Reading an antibody interface with RlpA

The target is RlpA, an endolytic peptidoglycan transglycosylase from Alphaproteobacteria, or possibly one domain of it. The site is an arginine-rich surface of beta strands and adjoining loops, and the binder is an antibody Fv. All structures and binding outcomes here come from computation, not measurement.

Target sequence: MVSTVRHALFTLAVTAGLAASGLGATDAQARGAHAQSGVASWYGPGFQGRRTANGERFNTHAMTAAHRTLPFGTRVRVTNRTNGRSVVVRINDRGPFVGGRVIDLSNASARALGVSGTARVSLARL

Starting antibody: VH: QVQLVQSGAEVKKPGASVKVSCKASGYTFTDNPMHWVRQAPGQGLEWMGYIDPEDGDTKYNEKFKGKATMTSDTSASTAYMELSSLRSDDTAVYYCARAADPTGTIPAYWGQGTTVTVSS VL: DIVMTQSPSTLSASVGDRVTITCKASQSISILLAWYQQKPGKAPKLLISDASKLQSGVPSRFSGSGSGTEFTLTISSLQPDDFATYFCQQLLILPRTFGQGTKLEIK

In silico complex, binder last:
């Protein structure tokens, strides 16, 4: 597998993400200060064991996520707006840095939320 | 101040329908989903579903599919729930509720309730 | 559907008592649980979200705890205003099912 650093997660998701641009950023700005709406994606293959921005090793089975600004360790309720499922994740990484995308989920978090590609989500900081 | 004001009590015969209204004020109506919750006499709370007035998307508890139809009128800042083919076990108080935050998940601001009584 | 079972169904207590109400989920719901208070003839009032997050304006004598399948609502020193029915609600999936309620009565 070609080595992909944590910051390239963003790049891999962008090249795989087809319709994410612009949409989520507008929704995120229209919502309240402690909540955010936008597009979620998830880490692609090959990131297991790589260091996240908070220094821990990425674990595809852990309920973690990347967020642009929330403090590391913040717990966030993520709700998939299409199917109504929710998960709780812990922020341990930075990104995504693509307009309209608000969170990148670990593989386990994406599965529990019913996300196979991207999805519209709402975030509530806990 | 967030306020949800519901239409008045209704007495109906079996087989009829009823449309309950929930007029919202004190916030931007399209920013938050509206939930509907019922409470039969002396019973607990049942989540019926919600409508997102931004795009009209609805999610129903399967128990109420075919019974309840949720709509909204954004120009009037009003959500509606219509109950069809009423039966005596549809007798309940029906609440509208707005979520606490934009996630739309947790009912937090509640209307006063609308009593619907179905009797022969 | 996730079944939420509350215990006890009815609880008698005196002002000043410490009271605990339990809610059990039929499957793990993480911390995705809310607690409500309802007084006769009134709409429910949200007390706690996400198992333990106290809502604005709710007295600090209320607290919530738990994760997975078992959750508790605790009132540390019961006040006259606290006699009501309490409901839990799971927030994991649709439908957002409620527990059957716990009626807290004055002894």
């Amino acid at each position: 597998m070609v080595s992909t650093v944590r910051h390239a997660l963003f790049t891999l998701a962008v090249t795989a993400g087809l319709a994410a641009s612009g949409l989520g950023a507008t929704d995120a700005q229209a919502r309240g200060a402690h909540a955010q709406s936008g597009v979620a994606s998830w880490y692609g293959p090959g990131f297991q064991g790589r260091r996240t921005a908070n220094g821990e090793r990425f674990n595809t089975h852990a309920m973690t996520a990347a967020h642009r600004t929330l403090p590391f360790g913040t717990r966030v309720r993520v709700t998939n707006r299409t199917n109504g499922r929710s998960v709780v994740v812990r922020i341990n990484d930075r990104g995504p840095f693509v307009g309209g995308r608000v969170i990148d989920l670990s593989n386990a978090s994406a599965r529990a939320l019913g996300v196979s590609g991207t999805a519209r989500v709402s975030l509530a900081r806990l | 101040q967030v306020q949800l004001v519901q239409s008045g009590a209704e007495v109906k015969k079996p087989g009829a329908s009823v449309k309950v209204s929930c007029k919202a004020s004190g916030y931007t109506f399209t920013d938050n989903p509206m939930h509907w919750v019922r409470q039969a006499p002396g019973q607990g709370l049942e989540w019926m579903g919600y409508i997102d007035p931004e795009d009209g998307d609805t999610k129903y508890n399967e128990k109420f599919k075919g019974k309840a139809t949720m709509t909204s009128d954004t120009s009037a800042s009003t959500a509606y729930m219509e109950l069809s083919s009423l039966r005596s076990d549809d007798t309940a108080v029906y609440y509208c509720a707005r979520a606490a935050d934009p996630t739309g998940t947790i009912p937090a601001y509640w209307g006063q309730g609308t009593t619907v009584t179905v009797s022969s | 559907d996730i079944v939420m079972t509350q215990s006890p169904s009815t609880l008698s207590a005196s002002v000043g008592d410490r009271v605990t109400i339990t809610c059990k989920a039929s499957q793990s719901i993480s911390i995705l649980l809310a607690w409500y208070q309802q007084k006769p003839g009134k709409a429910p009032k949200l007390l706690i979200s996400d198992a333990s997050k106290l809502q604005s304006g709710v007295p600090s004598r209320f607290s919530g705890s738990g994760s997975g399948t078992e959750f508790t609502l605790t009132i540390s020193s019961l006040q006259p205003d606290d006699f009501a029915t309490y409901f839990c609600q799971q927030l994991l999936i649709l439908p957002r099912t409620f527990g059957q309620g716990t009626k807290l009565e004055i002894k």

Numbering runs sequentially along each chain. At the start, heavy Asp101 and light Asp50 form salt bridges with target Arg77, and heavy Asp52 forms one with target Arg81. Light chain loops lie along target Gly84 to Val88. Each mutant is built from and compared with the parent sequence, meaning the best design so far.

What does heavy D31E + T105N do? Predicted binding is reduced. Heavy Asn105 keeps the threonine's hydrogen bond to target Thr79, packs against that residue and also bonds to target Ser86, while heavy position 31 has no lasting contact either way. These contacts do not explain the decline.

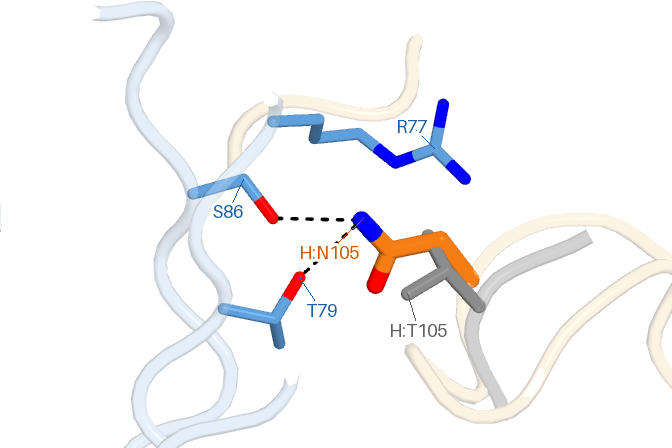
Heavy T105N near target Arg77, Thr79 and Ser86, with the old side chain gray, the new one orange and target residues blue. These views use one predicted model apiece and draw its polar contacts as dashes; some don't hold up in repeat predictions, and the text doesn't count them.

How does heavy P33D + G56D fare? It is predicted to bind more tightly and becomes the parent sequence. Heavy Asp33 forms a salt bridge with target Arg81, where proline had no stable contact, and heavy position 56 remains unengaged. Heavy Thr103 gains a backbone hydrogen bond to that arginine, and heavy Thr105 trades its hydrogen bond with target Thr79 for packing. The charge pairing may help, though neither replacement is tested alone.

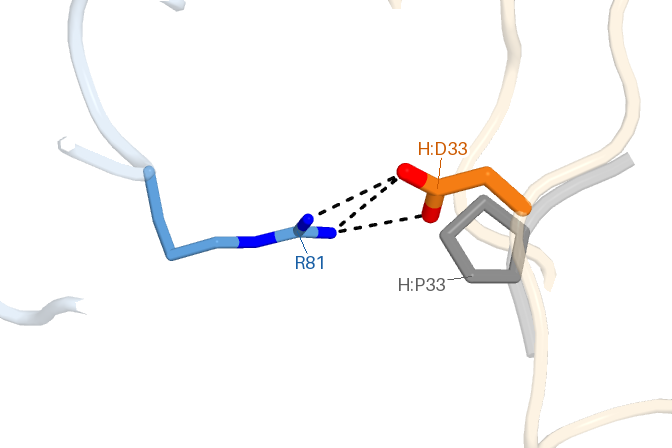
Heavy P33D beside target Arg81.

What follows from light S30L + L32D? Predicted binding is greatly reduced, and the mutant cannot be placed reliably. In the parent sequence, light Ser30 only grazes target Val88, but light Leu32 rests against target Arg77 and Ser86 to Val88. Burying a charge there may cost more than a nearby arginine repays.

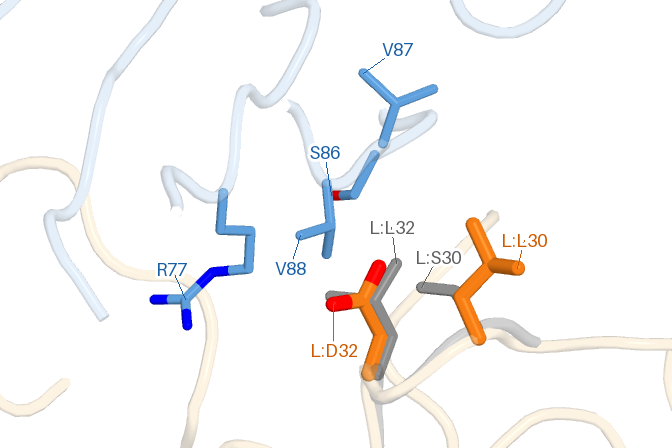
Light S30L + L32D laid onto the earlier pose, with target Arg77, Ser86, Val87 and Val88.

What about heavy Y50F + K59R? The pair is predicted to be severely damaging and leaves the binding arrangement uncertain. Beforehand, heavy Tyr50 brushes target Gly84, and heavy Lys59 hydrogen-bonds to the backbone of target Thr82. Both replacements are conservative, and these contacts do not account for so large a loss.

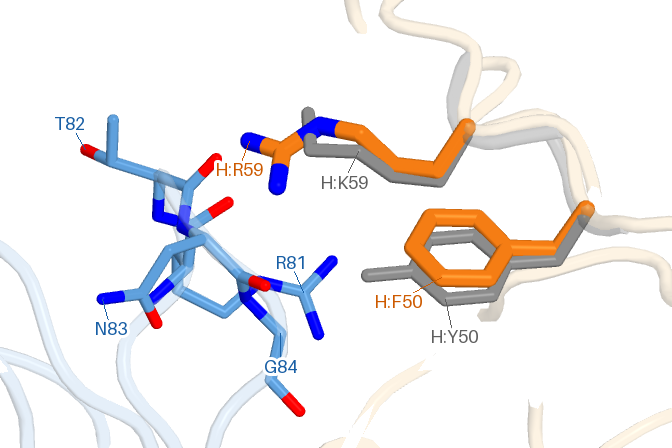
Heavy Y50F + K59R superimposed on the earlier pose, with target Arg81 to Gly84.

Does heavy D33H + light L92K alter anything? Predicted binding is essentially unchanged, so the parent sequence stays. Heavy His33 only skims target Arg81, losing the salt bridge, and heavy Thr103 loses its backbone bond there. Light Lys92 keeps the leucine's hydrogen bond to target Ser86, which joins backbone to backbone. The bridge from heavy position 33 thus seems dispensable, unless the lysine compensates.

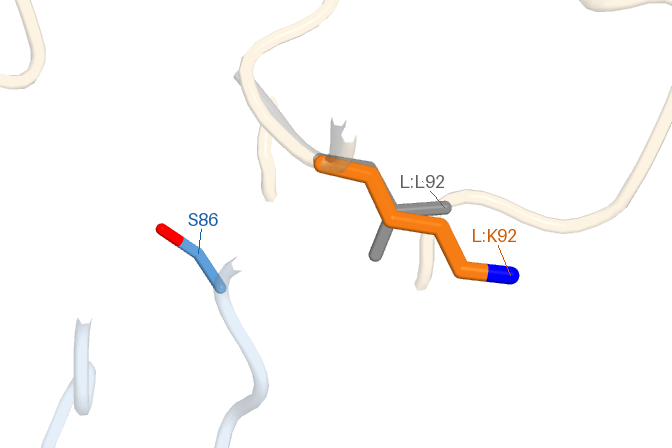
Light L92K beside target Ser86.

What happens with heavy D33Y alone? Predicted binding is improved, and this mutant becomes the parent sequence. Heavy Tyr33 hydrogen-bonds to target Arg81 in place of the salt bridge, while heavy Asp55 gains a bridge to that arginine. Heavy Thr103 loses its backbone bond there, and heavy Thr105 again hydrogen-bonds to target Thr79. A neutral partner may help the arginine settle among the neighboring acids.

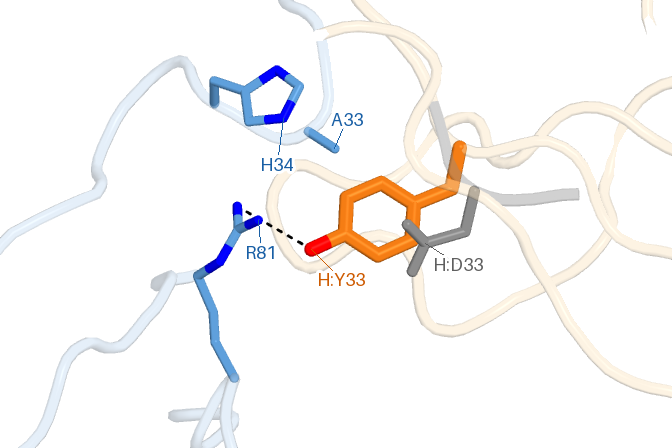
Heavy D33Y with target Ala33, His34 and Arg81.

How does heavy Y33R + P102V compare? It is predicted to bind much more weakly. Heavy Arg33 replaces the hydrogen bond with a positive charge close to target Arg81, and the bridge from heavy Asp55 disappears. Packing at heavy position 102 moves from target Ala33 to target Arg31. Repulsion is a plausible cause, although the valine may contribute.

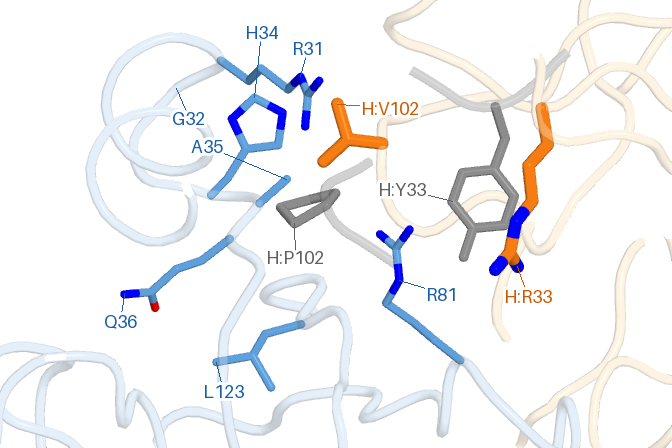
Heavy Y33R + P102V with target residues including Arg31, His34 and Arg81.

What is the effect of light L92V + L94T? Predicted binding is sharply reduced, with no dependable model of the complex. In the parent sequence, light Leu92 makes the backbone bond to target Ser86, and light Leu94 covers target Gly84. Shorter, beta-branched side chains might disturb either contact.

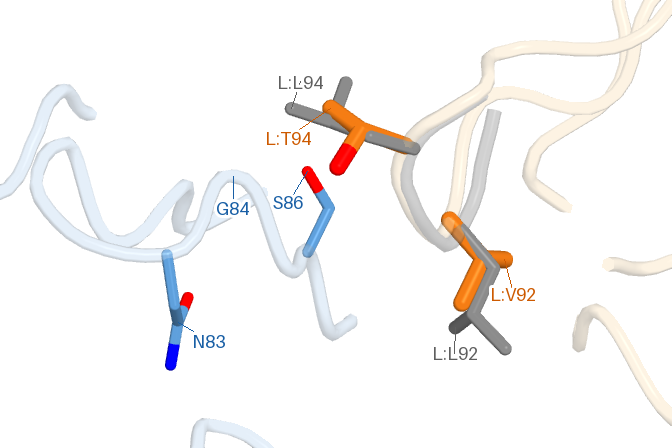
Light L92V + L94T with target Asn83, Gly84 and Ser86.

Where does heavy D52S + light L91T lead? It is predicted to be highly damaging. Heavy position 52 goes from a salt bridge with target Arg81 to a glancing touch, while light position 91 remains in marginal contact with target Ser86. The lost bridge is the likelier cause.

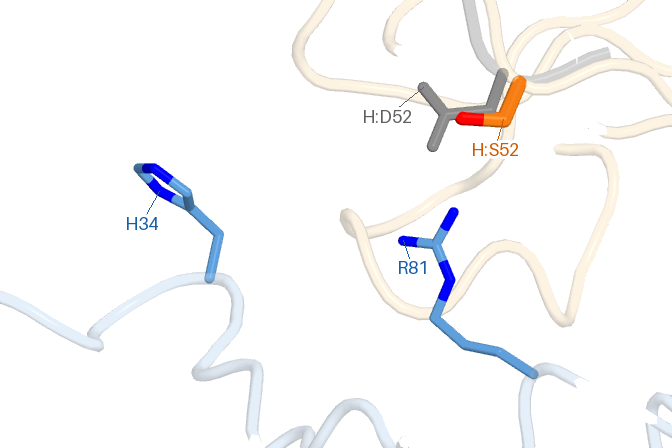
Heavy D52S with target His34 and Arg81.

What comes of heavy D101N? Predicted binding is greatly reduced, and no trustworthy placement emerges. Heavy Asp101 forms a salt bridge with target Arg77 in the parent sequence. Asparagine has nearly the same shape but is neutral, so this single replacement suggests that the charge itself matters.

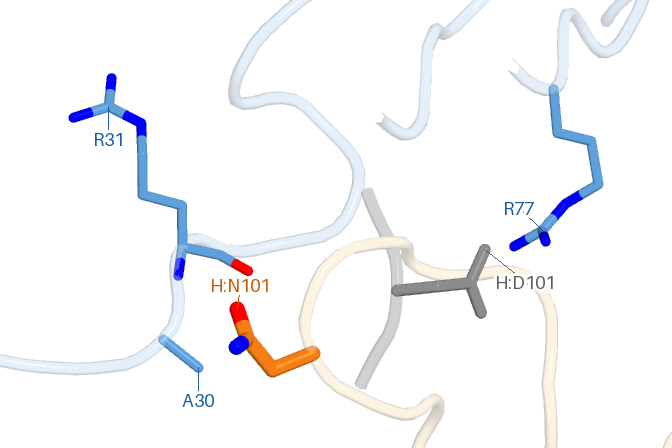
Heavy D101N laid onto the earlier pose, with target Ala30, Arg31 and Arg77.

How does heavy E54L + light L94V turn out? The mutant is predicted to bind far more weakly, and its position is unresolved. Heavy Glu54 previously just reaches target His34, while light Leu94 sits against target Gly84. Shortening that leucine or removing an acid near a basic surface could each be responsible.

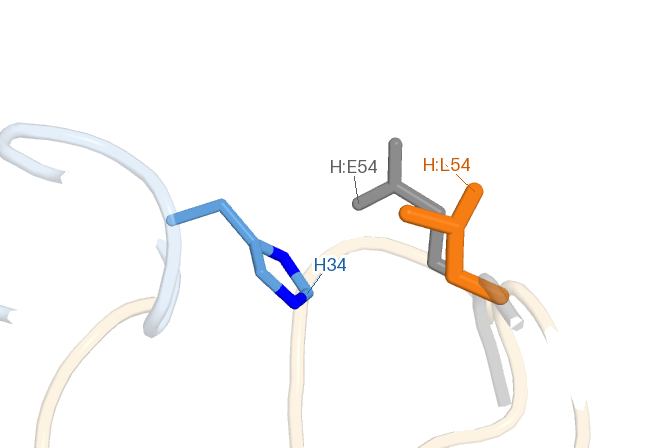
Heavy E54L overlaid on the earlier pose, beside target His34.

What does heavy G104D + light R96L bring? Predicted binding is steeply reduced, without a reliable structure. Leucine cannot reproduce the side-chain hydrogen bonding of light Arg96, which binds the backbone of target Gly84. Heavy Gly104 has no persistent contact, but its loop may need glycine's flexibility.

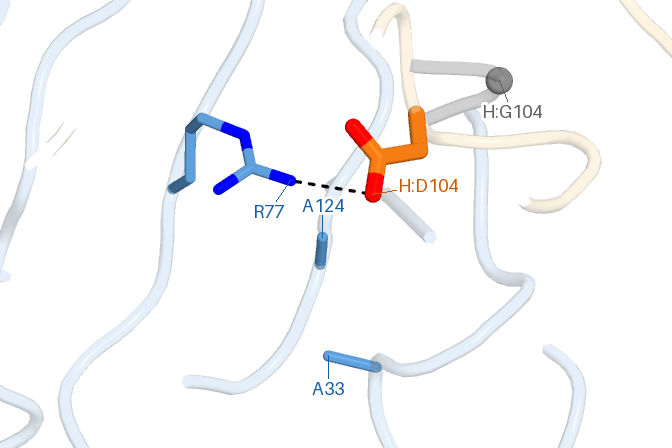
Heavy G104D with target Ala33, Arg77 and Ala124.

And heavy P102H + I106Q? This pair is predicted to be very damaging. Heavy His102 leans on target His34, whereas proline meets target Ala33. Heavy Gln106 loses the isoleucine's packing against target Arg77, and heavy Thr105 shifts from hydrogen bonding to packing at target Thr79. Losing nonpolar support for the arginine, or proline's rigidity, may explain the result.

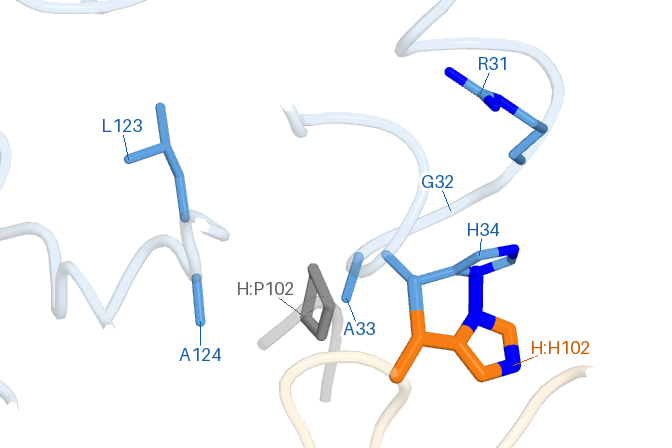
Heavy P102H with target Arg31 to His34, Leu123 and Ala124.

How does the interface respond to heavy D55W + light I31F? Predicted binding is much reduced, and the new contacts cannot be assigned with confidence. Tryptophan cannot keep the salt bridge from heavy Asp55 to target Arg81, and phenylalanine may be too bulky where light Ile31 meets target Val88.

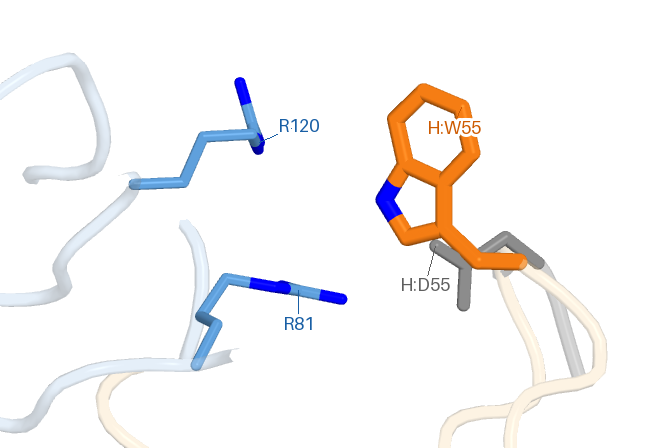
Heavy D55W placed on the earlier pose, with target Arg81 and Arg120.

What results from heavy N32L + light L91H? The pair is predicted to be advantageous, and both replacements enter the parent sequence. Light His91 packs against target Arg77, whereas leucine only grazes target Ser86. Heavy position 32 has no stable contact either way, and heavy Thr105 swaps its hydrogen bond to target Thr79 for packing. A flat ring may suit the arginine, though an indirect effect of heavy Leu32 remains possible.

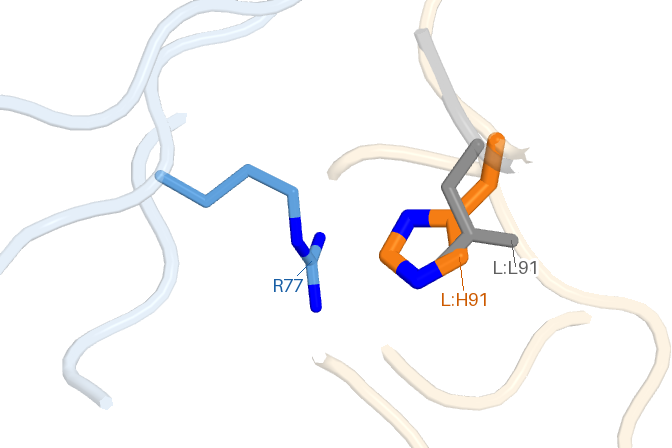
Light L91H beside target Arg77.

What does light D50N do? It is predicted to bind much more weakly. Light Asn50 still rests on target Leu126, but the salt bridge to target Arg77 becomes a hydrogen bond. Packing is also lost between heavy Thr103 and target Thr79, and between light Ile31 and target Val88. Again, a neutral amide appears to be a poor substitute for an acid beside this arginine.

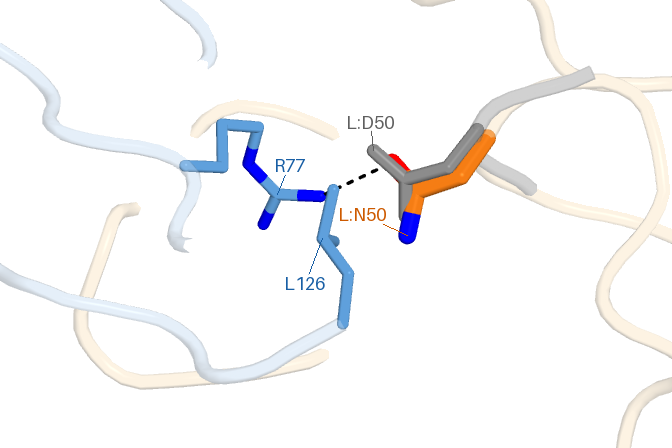
Light D50N with target Arg77 and Leu126.

The best design overall carries heavy N32L + P33Y + G56D and light L91H. Its predicted binding is greatly improved over the start, and its interface is modelled with confidence.

Final antibody: VH: QVQLVQSGAEVKKPGASVKVSCKASGYTFTDLYMHWVRQAPGQGLEWMGYIDPEDDDTKYNEKFKGKATMTSDTSASTAYMELSSLRSDDTAVYYCARAADPTGTIPAYWGQGTTVTVSS VL: DIVMTQSPSTLSASVGDRVTITCKASQSISILLAWYQQKPGKAPKLLISDASKLQSGVPSRFSGSGSGTEFTLTISSLQPDDFATYFCQQHLILPRTFGQGTKLEIK

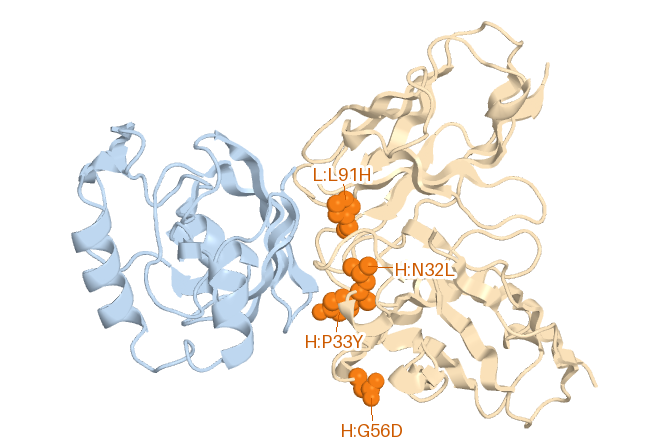
The whole final complex, with the target pale blue, the binder pale orange and side chains that differ from the start as orange spheres.

The predictions favor a binder that surrounds target Arg77 and Arg81 with complementary chemistry. For target Arg77, the clearest preference is for acids at heavy 101 and light 50, with packing from light Leu32 and His91 and hydrogen bonds from heavy Thr103 and Thr105. For target Arg81, the best model supplies aspartates at heavy 52, 55 and 57, and tyrosine is favored over aspartate at heavy 33.

Along target Gly84 to Val88, the favored design keeps nonpolar side chains at light 31, 32 and 94, a backbone hydrogen bond from light 92, and arginine at light 96. The predictions argue against neutralizing the acids that meet target Arg77. Less certainly, since the evidence comes from paired replacements, they also discourage removing acids or adding positive charge near target Arg81, making light 32 or heavy 106 polar, shortening light Leu94, and replacing heavy Pro102.